# Minibinder variants against 3-demethoxyubiquinol 3-hydroxylase

The target was 3-demethoxyubiquinol 3-hydroxylase from *Burkholderia mallei*.

Target sequence: MVFDELITEFDRGLRSIAGVSRMSRPVPKPAAAAPAELSAAERKHAAGLMRVNHVGEVCAQALYQAQKLTTSSAGLKEMFEHAAREEEDHLAWTAHRLKDLDSRPSLLNPLWYAGALAIGVVAGRLGDKVSLGFMAETERQVESHLDGHLSELPAADAESRAIVEQMRADEVKHGKSATDAGGIELPMPARMLMRAASKVMTSTAYYL

Starting binder: HLRPGERAAKKAKEDKIENIFATLVGIIEKGLKAAIASFEKGIKETGDKELAANLKKIVKKDKKVLEEDVPEIAAEMKKEKAQ

The two are predicted to dock like this:
């Protein structure tokens, strides 16, 4: 029932914040053998980019959990659940890479999660077409962001690149699913607000 | 064309969405100002030079969002409402 759903999402939220994410798919690996070691500066930069990616997945997880809880459509609950499971893989992959880079997830993850959860509840309360439109726009902006990271990652960082490439592919699929399910194009002010929030999140998470 | 009752219902829903969105913009603006203030306090109080330098970079980018992106959103909201 509704109470059981709340317990399930609370548990998923705790796992997301604590960095103890379930992984259903193995960490993506580069097609060729890993190249030479990264310099200290390259490791720090790669870690910053991967921390931003990890925070994005914390936020995406929270958004989908909130939207899943606020829709009465069983079909949409399943769609959001599927997306949330794939985001849990992304959380695990990015956390694994951060550890390999001798770094850590964002210190502000509880704040990112709480903020994204609140936004997701608001979006879900506006109705399914708006909620799906929000999902589609979120995935489009994440895809654009990941494209930027593919060019910004150190050339030698094939391991991070493999992860980002798979995450991007998953996000394209999620965006298409939301659009196909009837998501509207959000008004420009809403899209601008989402972009502004993303800028704040990325500028902060890169360092913290 | 929508009938008068349908037009009234559509407008009421649109007004509700606009109010929620305006509230969200306000919350984000307030939160951003609070975050900047907190980071500026951290810059002054920390003995960690690297942390202070990183916080300065964050503050610079966040102030740009507050000074450029937030007003642009507000201007766009006025355009949408006037249409």
């Amino acid at each position: 029932m509704v109470f059981d759903e709340l317990i399930t999402e609370f548990d998923r939220g705790l796992r997301s914040i604590a960095g103890v994410s379930r992984m259903s798919r193995p960490v993506p690996k580069p097609a060729a053998a890993a190249p030479a070691e990264l310099s200290a500066a390259e490791r720090k930069h790669a870690a910053g980019l991967m921390r931003v990616n990890h925070v994005g997945e914390v936020c995406a997880q929270a958004l989908y959990q909130a939207q899943k809880l606020t829709t009465s459509s069983a079909g949409l609950k399943e769609m959001f659940e599927h997306a949330a499971r794939e985001e849990e893989d992304h959380l695990a992959w990015t956390a694994h890479r951060l550890k390999d880079l001798d770094s850590r997830p964002s210190l502000l993850n509880p704040l990112w999660y709480a903020g994204a959860l609140a936004i997701g509840v608001v979006a879900g309360r506006l109705g399914d077409k708006v909620s799906l439109g929000f999902m589609a726009e979120t995935e489009r902006q994440v895809e654009s962001h990941l494209d930027g990271h593919l060019s910004e990652l150190p050339a030698a960082d094939a391991e991070s690149r493999a992860i980002v490439e798979q995450m991007r592919a998953d996000e394209v699929k999620h965006g298409k699913s939301a659009t196909d399910a009837g998501g509207i194009e959000l008004p420009m002010p809403a899209r601008m607000l989402m972009r502004a929030a993303s800028k704040v999140m990325t500028s902060t998470a890169y360092y913290l | 064309h929508l009938r008068p009752g349908e037009r009234a219902a559509k407008k009421a829903k649109e007004d509700k969405i606009e109010n929620i969105f305006a509230t969200l913009v306000g919350i984000i603006e307030k939160g951003l100002k609070a975050a900047i203030a907190s980071f500026e306090k951290g810059i002054k109080e920390t003995g960690d030079k690297e942390l202070a330098a990183n916080l300065k970079k964050i503050v610079k980018k966040d102030k740009k969002v507050l000074e450029e992106d937030v007003p642009e959103i507000a201007a766009e909201m006025k355009k949408e409402k006037a249409q």

All structures and outcomes described here were predicted computationally, and none was measured in an experiment.

## The helix faces along target Pro189 to Tyr207

The first trial made Leu32→Tyr in binder helix 1, where leucine had rested against target Val200. The variant ranked far worse than the starting design, which remained the incumbent. Tyrosine kept that contact and hydrogen-bonded to the backbone of target Ala196 and Ala197, but binder Phe21 and Phe39 lost contacts. Accommodating a hydroxyl on this nonpolar patch may have displaced the helix.

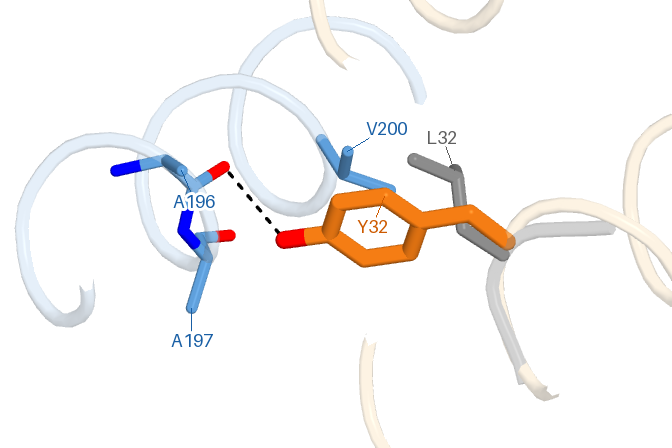
Leu32→Tyr, with the old side chain in gray, the new one in orange, and target Ala196, Ala197 and Val200 in blue. Throughout, dashed lines are the polar contacts of just the one model drawn; the text counts only contacts that most of the models share.

Lys57→Tyr + Ile73→Leu altered helix 2, where the lysine had touched target Tyr207 and the isoleucine target Met192 and Leu193. The predicted effect was negative. Both replacements kept those partners and Leu73 added target Pro189, while binder Asp69 lost target Ala196. These contacts did not clearly explain the decline, and neither edit was tested alone.

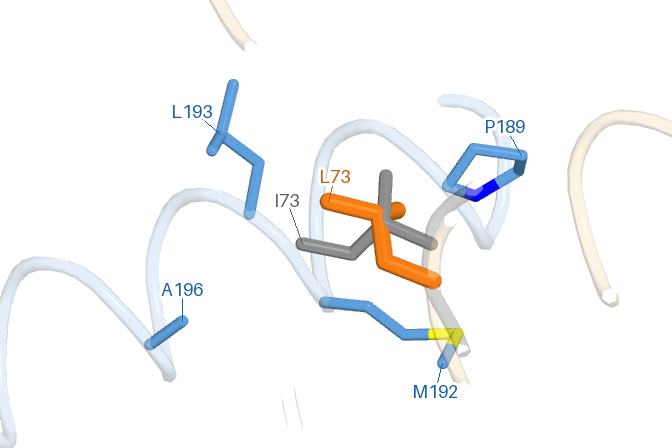
Ile73→Leu beside target Pro189, Met192, Leu193 and Ala196.

Leu32→Phe again replaced the leucine facing target Val200. The ranking was essentially unchanged, and leucine stayed. The ring touched target Ala196 and Ala197 as well as Val200. Since phenylalanine was tolerated, the earlier penalty for tyrosine probably came from its hydroxyl rather than its ring.

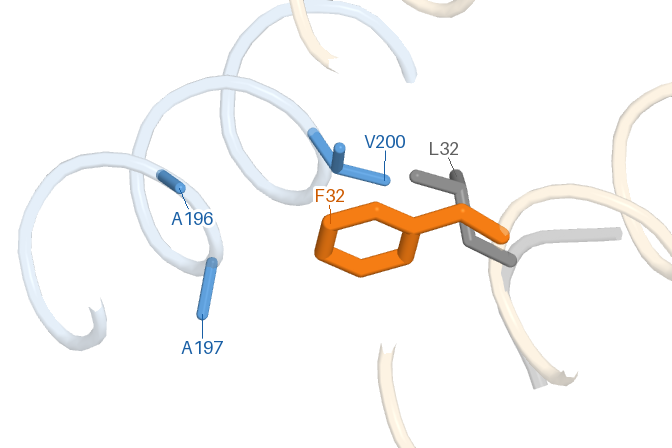
Leu32→Phe with target Ala196, Ala197 and Val200.

Phe21→Thr removed a helix 1 ring that had lain against target Pro189, Ala190 and Leu193. This variant ranked better and became the incumbent. Threonine still reached Pro189 and Leu193, while binder Lys16 gained target Leu126 and binder Ile17 gained target Val130 and Pro187. The smaller side chain may have let this end of the helix settle closer to the target.

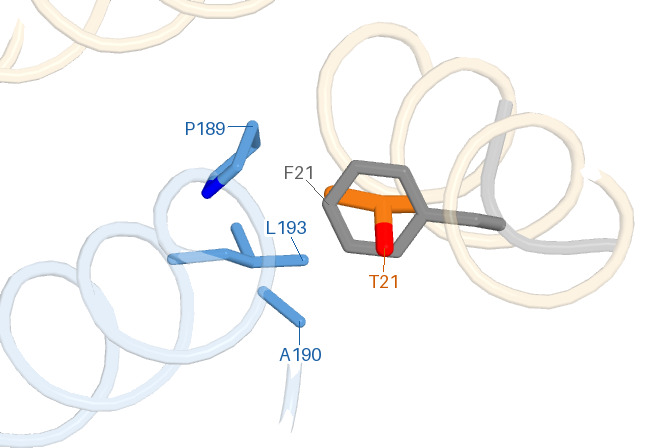
Phe21→Thr against target Pro189, Ala190 and Leu193.

Also in helix 1, Glu14→Thr + Ile28→Phe changed residues that had touched target Pro187 and Leu193, respectively. The predicted effect was positive, and both edits were carried forward. Thr14 had no stable contact in this variant, whereas Phe28 spread across target Leu193, Ala196, Ala197 and Val200. Small alanines leave room for a ring, so fuller nonpolar coverage was a plausible cause, although the two edits were not separated.

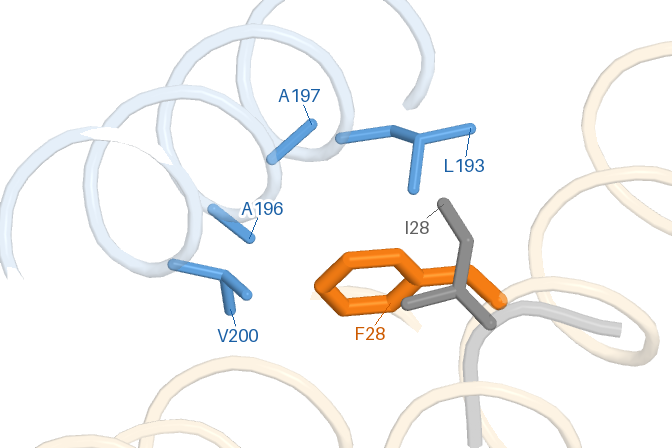
Ile28→Phe with target Leu193, Ala196, Ala197 and Val200.

## The edges near target Pro189 and Leu126

Glu72→Ala + Glu76→Gln + Met77→Ile + Glu80→Val changed the end of helix 2. Glu72 had grazed target Met192, Glu76 had met target Met188, Pro189 and Met192, and the other two had leaned on Pro189. The variant ranked level with the incumbent and was not kept. Contacts mostly persisted, although Val80 only brushed Pro189 and binder Ile73 lost it. The three negative charges appeared dispensable as a group.

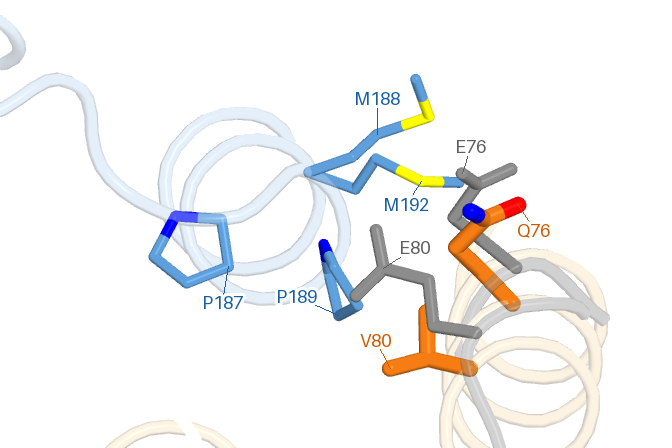
Glu76→Gln + Glu80→Val near target Pro187, Met188, Pro189 and Met192.

Lys16→Arg replaced a helix 1 residue lying against target Leu126. The predicted effect was neutral, so lysine stayed. Arginine retained the contact and hydrogen-bonded to the backbone of target Arg125. Such a bond may add little where water competes for the same groups.

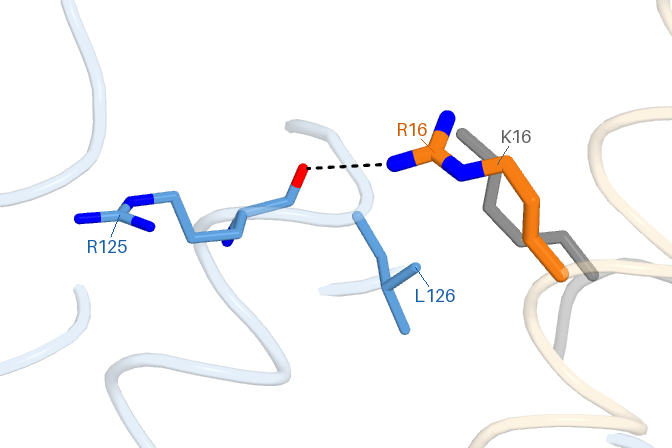
Lys16→Arg beside target Arg125 and Leu126.

The next trial combined Lys13→Glu + Ile20→Val + Val25→Leu + Met77→Ile. Lys13 had only skimmed target Leu126 and Val130, and the others had contacted target Leu126, Leu193 and Pro189, respectively. Ranking slightly better, the combination became the incumbent. Glu13 settled against Val130, Val20 and Ile77 kept their partners, and Leu25 loosened from Leu193 as binder Thr21 regained it. Glutamate might suit nearby target Lys129 better than lysine did, but no salt bridge to it appeared and no single edit could be credited.

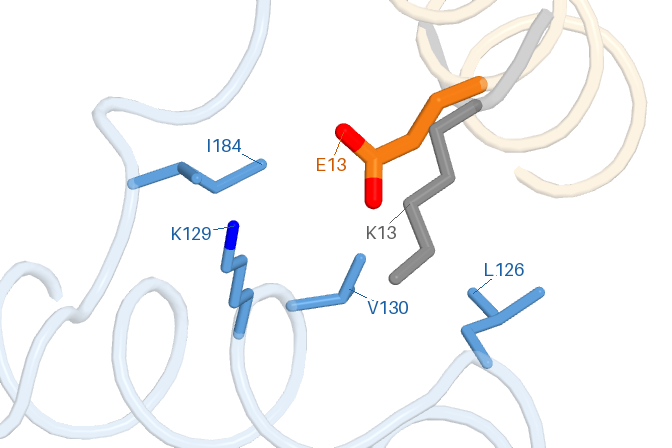
Lys13→Glu among target Leu126, Lys129, Val130 and Ile184.

## The surface around target Ser203

Ile58→Asn put a polar group in helix 2, where isoleucine had contacted target Thr204, Tyr207 and Leu208. The ranking hardly moved, and the incumbent stood. Asparagine hydrogen-bonded to target Ser203 and Thr204 but gave up Tyr207 and Leu208. The new bonds may have roughly offset the lost nonpolar packing.

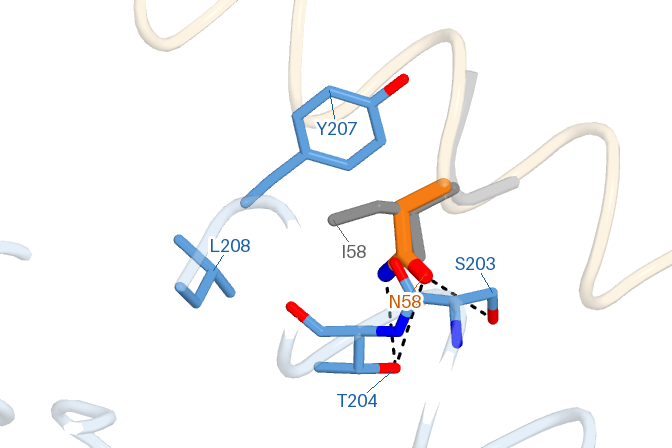
Ile58→Asn with target Ser203, Thr204, Tyr207 and Leu208.

Asn54→Asp + Asp62→Asn moved a negative charge along helix 2. Asn54 had touched target Tyr207, and Asp62 had hydrogen-bonded to target Ser203. No appreciable effect was predicted, and neither edit was retained. Both interactions survived, probably because the replacements were similar in shape and serine can bond with either an amide or a carboxylate.

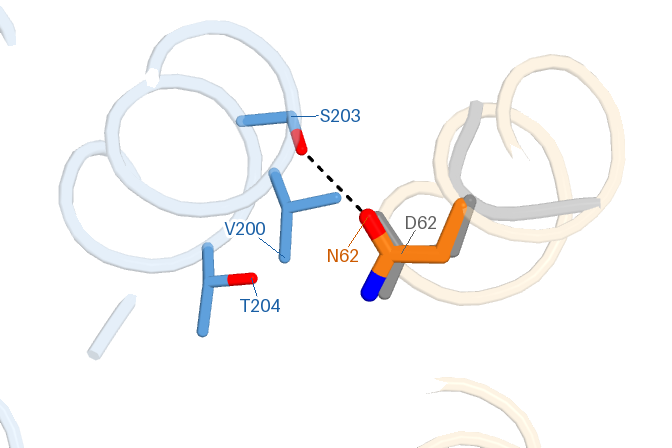
Asp62→Asn near target Val200, Ser203 and Thr204.

## The target's Pro187 loop and adjoining helix

Glu13→Ile + Glu18→Ile + Phe28→Tyr + Asp69→Gln involved both binder helices. The glutamates had touched target Val130 and Pro187, respectively, Phe28 had covered the patch around target Ala196, and Asp69 had formed a salt bridge with target Lys199. The set ranked about the same and was dropped. Tyr28 hydrogen-bonded to the Ala196 backbone but lost target Val200, Ile18 added target Pro189, Ile13 made only faint contacts, and Gln69 met Lys199 without the charge pair. Gains and losses may have cancelled.

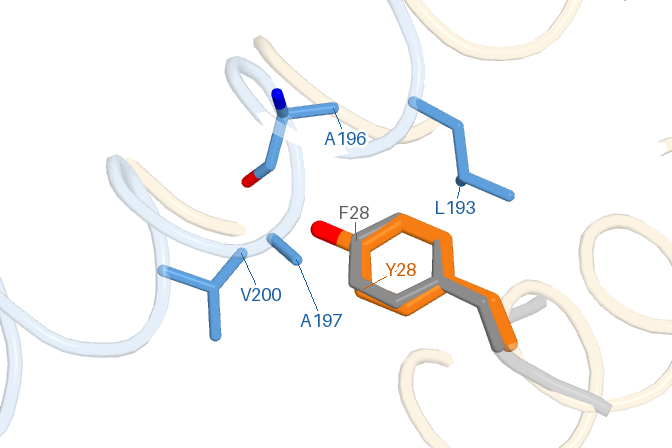
Phe28→Tyr against target Leu193, Ala196, Ala197 and Val200.

Another trial made Glu18→Leu + Gly42→Gln + Asn54→Asp + Glu72→Ala. Gly42 had lacked a stable partner, while the others had touched target Pro187, Tyr207 and Met192, respectively. With a negligible predicted effect, the incumbent stayed. Leu18 reached both Pro187 and target Pro189, Gln42 found no lasting contact, Asp54 kept Tyr207, and Ala72 only grazed Met192. Extra nonpolar contact at the prolines seemed to offer little in this combination.

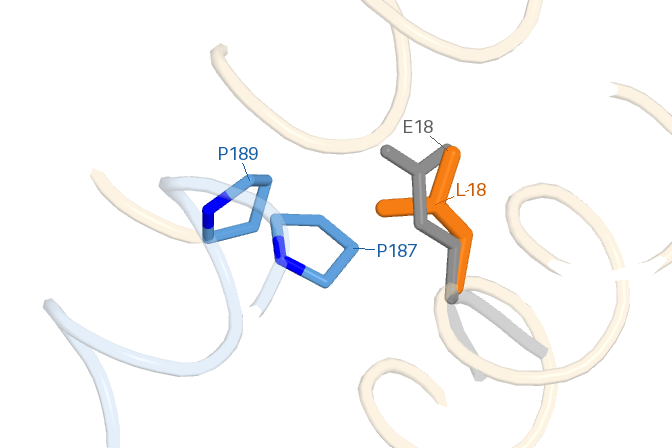
Glu18→Leu beside target Pro187 and Pro189.

Ile17→Ser + Glu18→Trp changed helix 1 neighbours that had both contacted target Pro187, with Ile17 also reaching target Val130. The pair ranked worse. Both new residues still met Pro187, but Ser17 fell short of Val130 and binder Lys16 lost target Leu126. Losing the isoleucine's nonpolar bridge was a likely cause, though the bulky tryptophan could also have contributed.

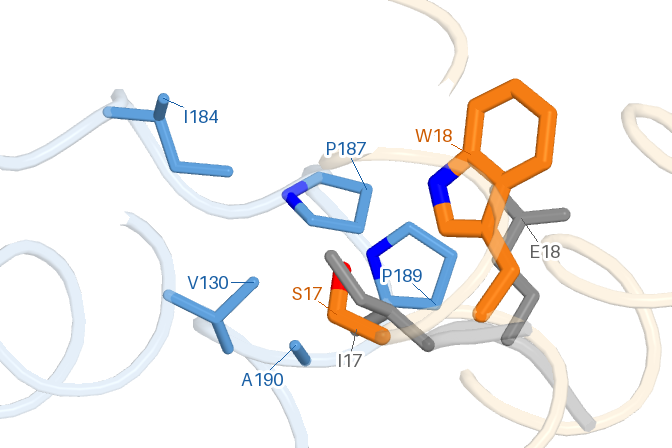
Ile17→Ser + Glu18→Trp with target Val130, Ile184, Pro187, Pro189 and Ala190.

In helix 2, Ile73→Asp + Glu80→Trp replaced an isoleucine seated on target Met192 and Leu193 and a glutamate next to target Pro189. Here the predicted effect was negative. Asp73 held only Met192, Trp80 kept Pro189, and binder Asp69, Glu72 and Glu76 lost contacts. Placing a carboxylate against nonpolar side chains was probably costly, although that edit was not isolated.

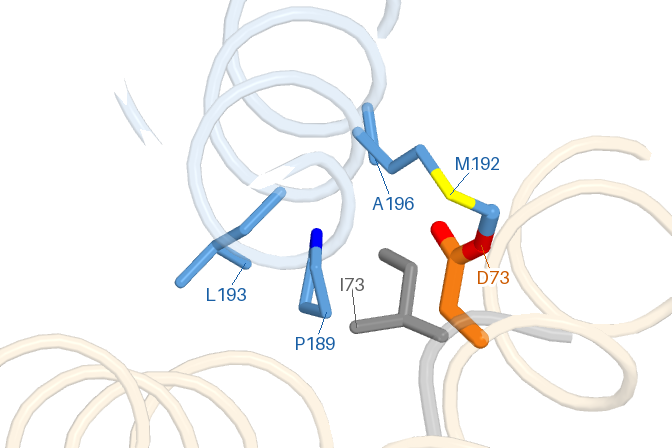
Ile73→Asp near target Pro189, Met192, Leu193 and Ala196.

## The whole interface

The best design carried Lys13→Glu + Glu14→Thr + Ile20→Val + Phe21→Thr + Val25→Leu + Ile28→Phe + Met77→Ile. It ranked far better than the start, and its interface was predicted with confidence.

Best design: HLRPGERAAKKAETDKIENVTATLLGIFEKGLKAAIASFEKGIKETGDKELAANLKKIVKKDKKVLEEDVPEIAAEIKKEKAQ

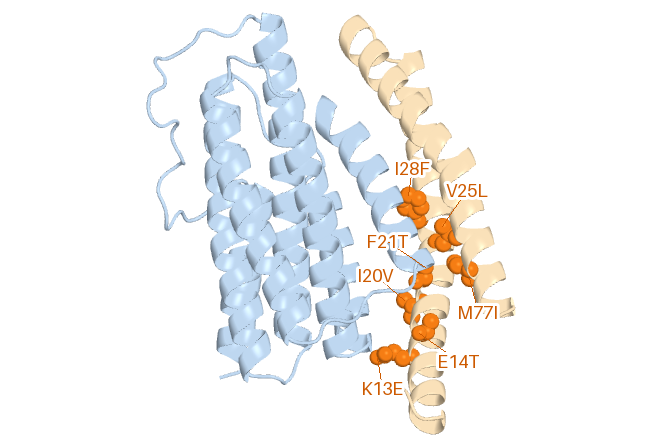
The final complex, with the target in pale blue, the binder in pale orange and side chains that differ from the start as orange spheres.

The predictions favored a largely nonpolar binder face along target Met192 to Val200, formed by an aromatic ring at binder position 28, leucine or phenylalanine at 32, and isoleucine at 73. They preferred threonine to phenylalanine at 21, with binder Ile17 bridging target Val130 and Pro187. Around target Ser203 to Leu208, binder position 58 accepted either packing or hydrogen bonding, and 54 and 62 tolerated a paired exchange of acid and amide.

The clearest thing to avoid was tyrosine at binder position 32. Paired edits also argued, less firmly, against serine at 17 with tryptophan at 18, and against leucine or aspartate at 73. Added hydrogen bonds alone brought no predicted gain.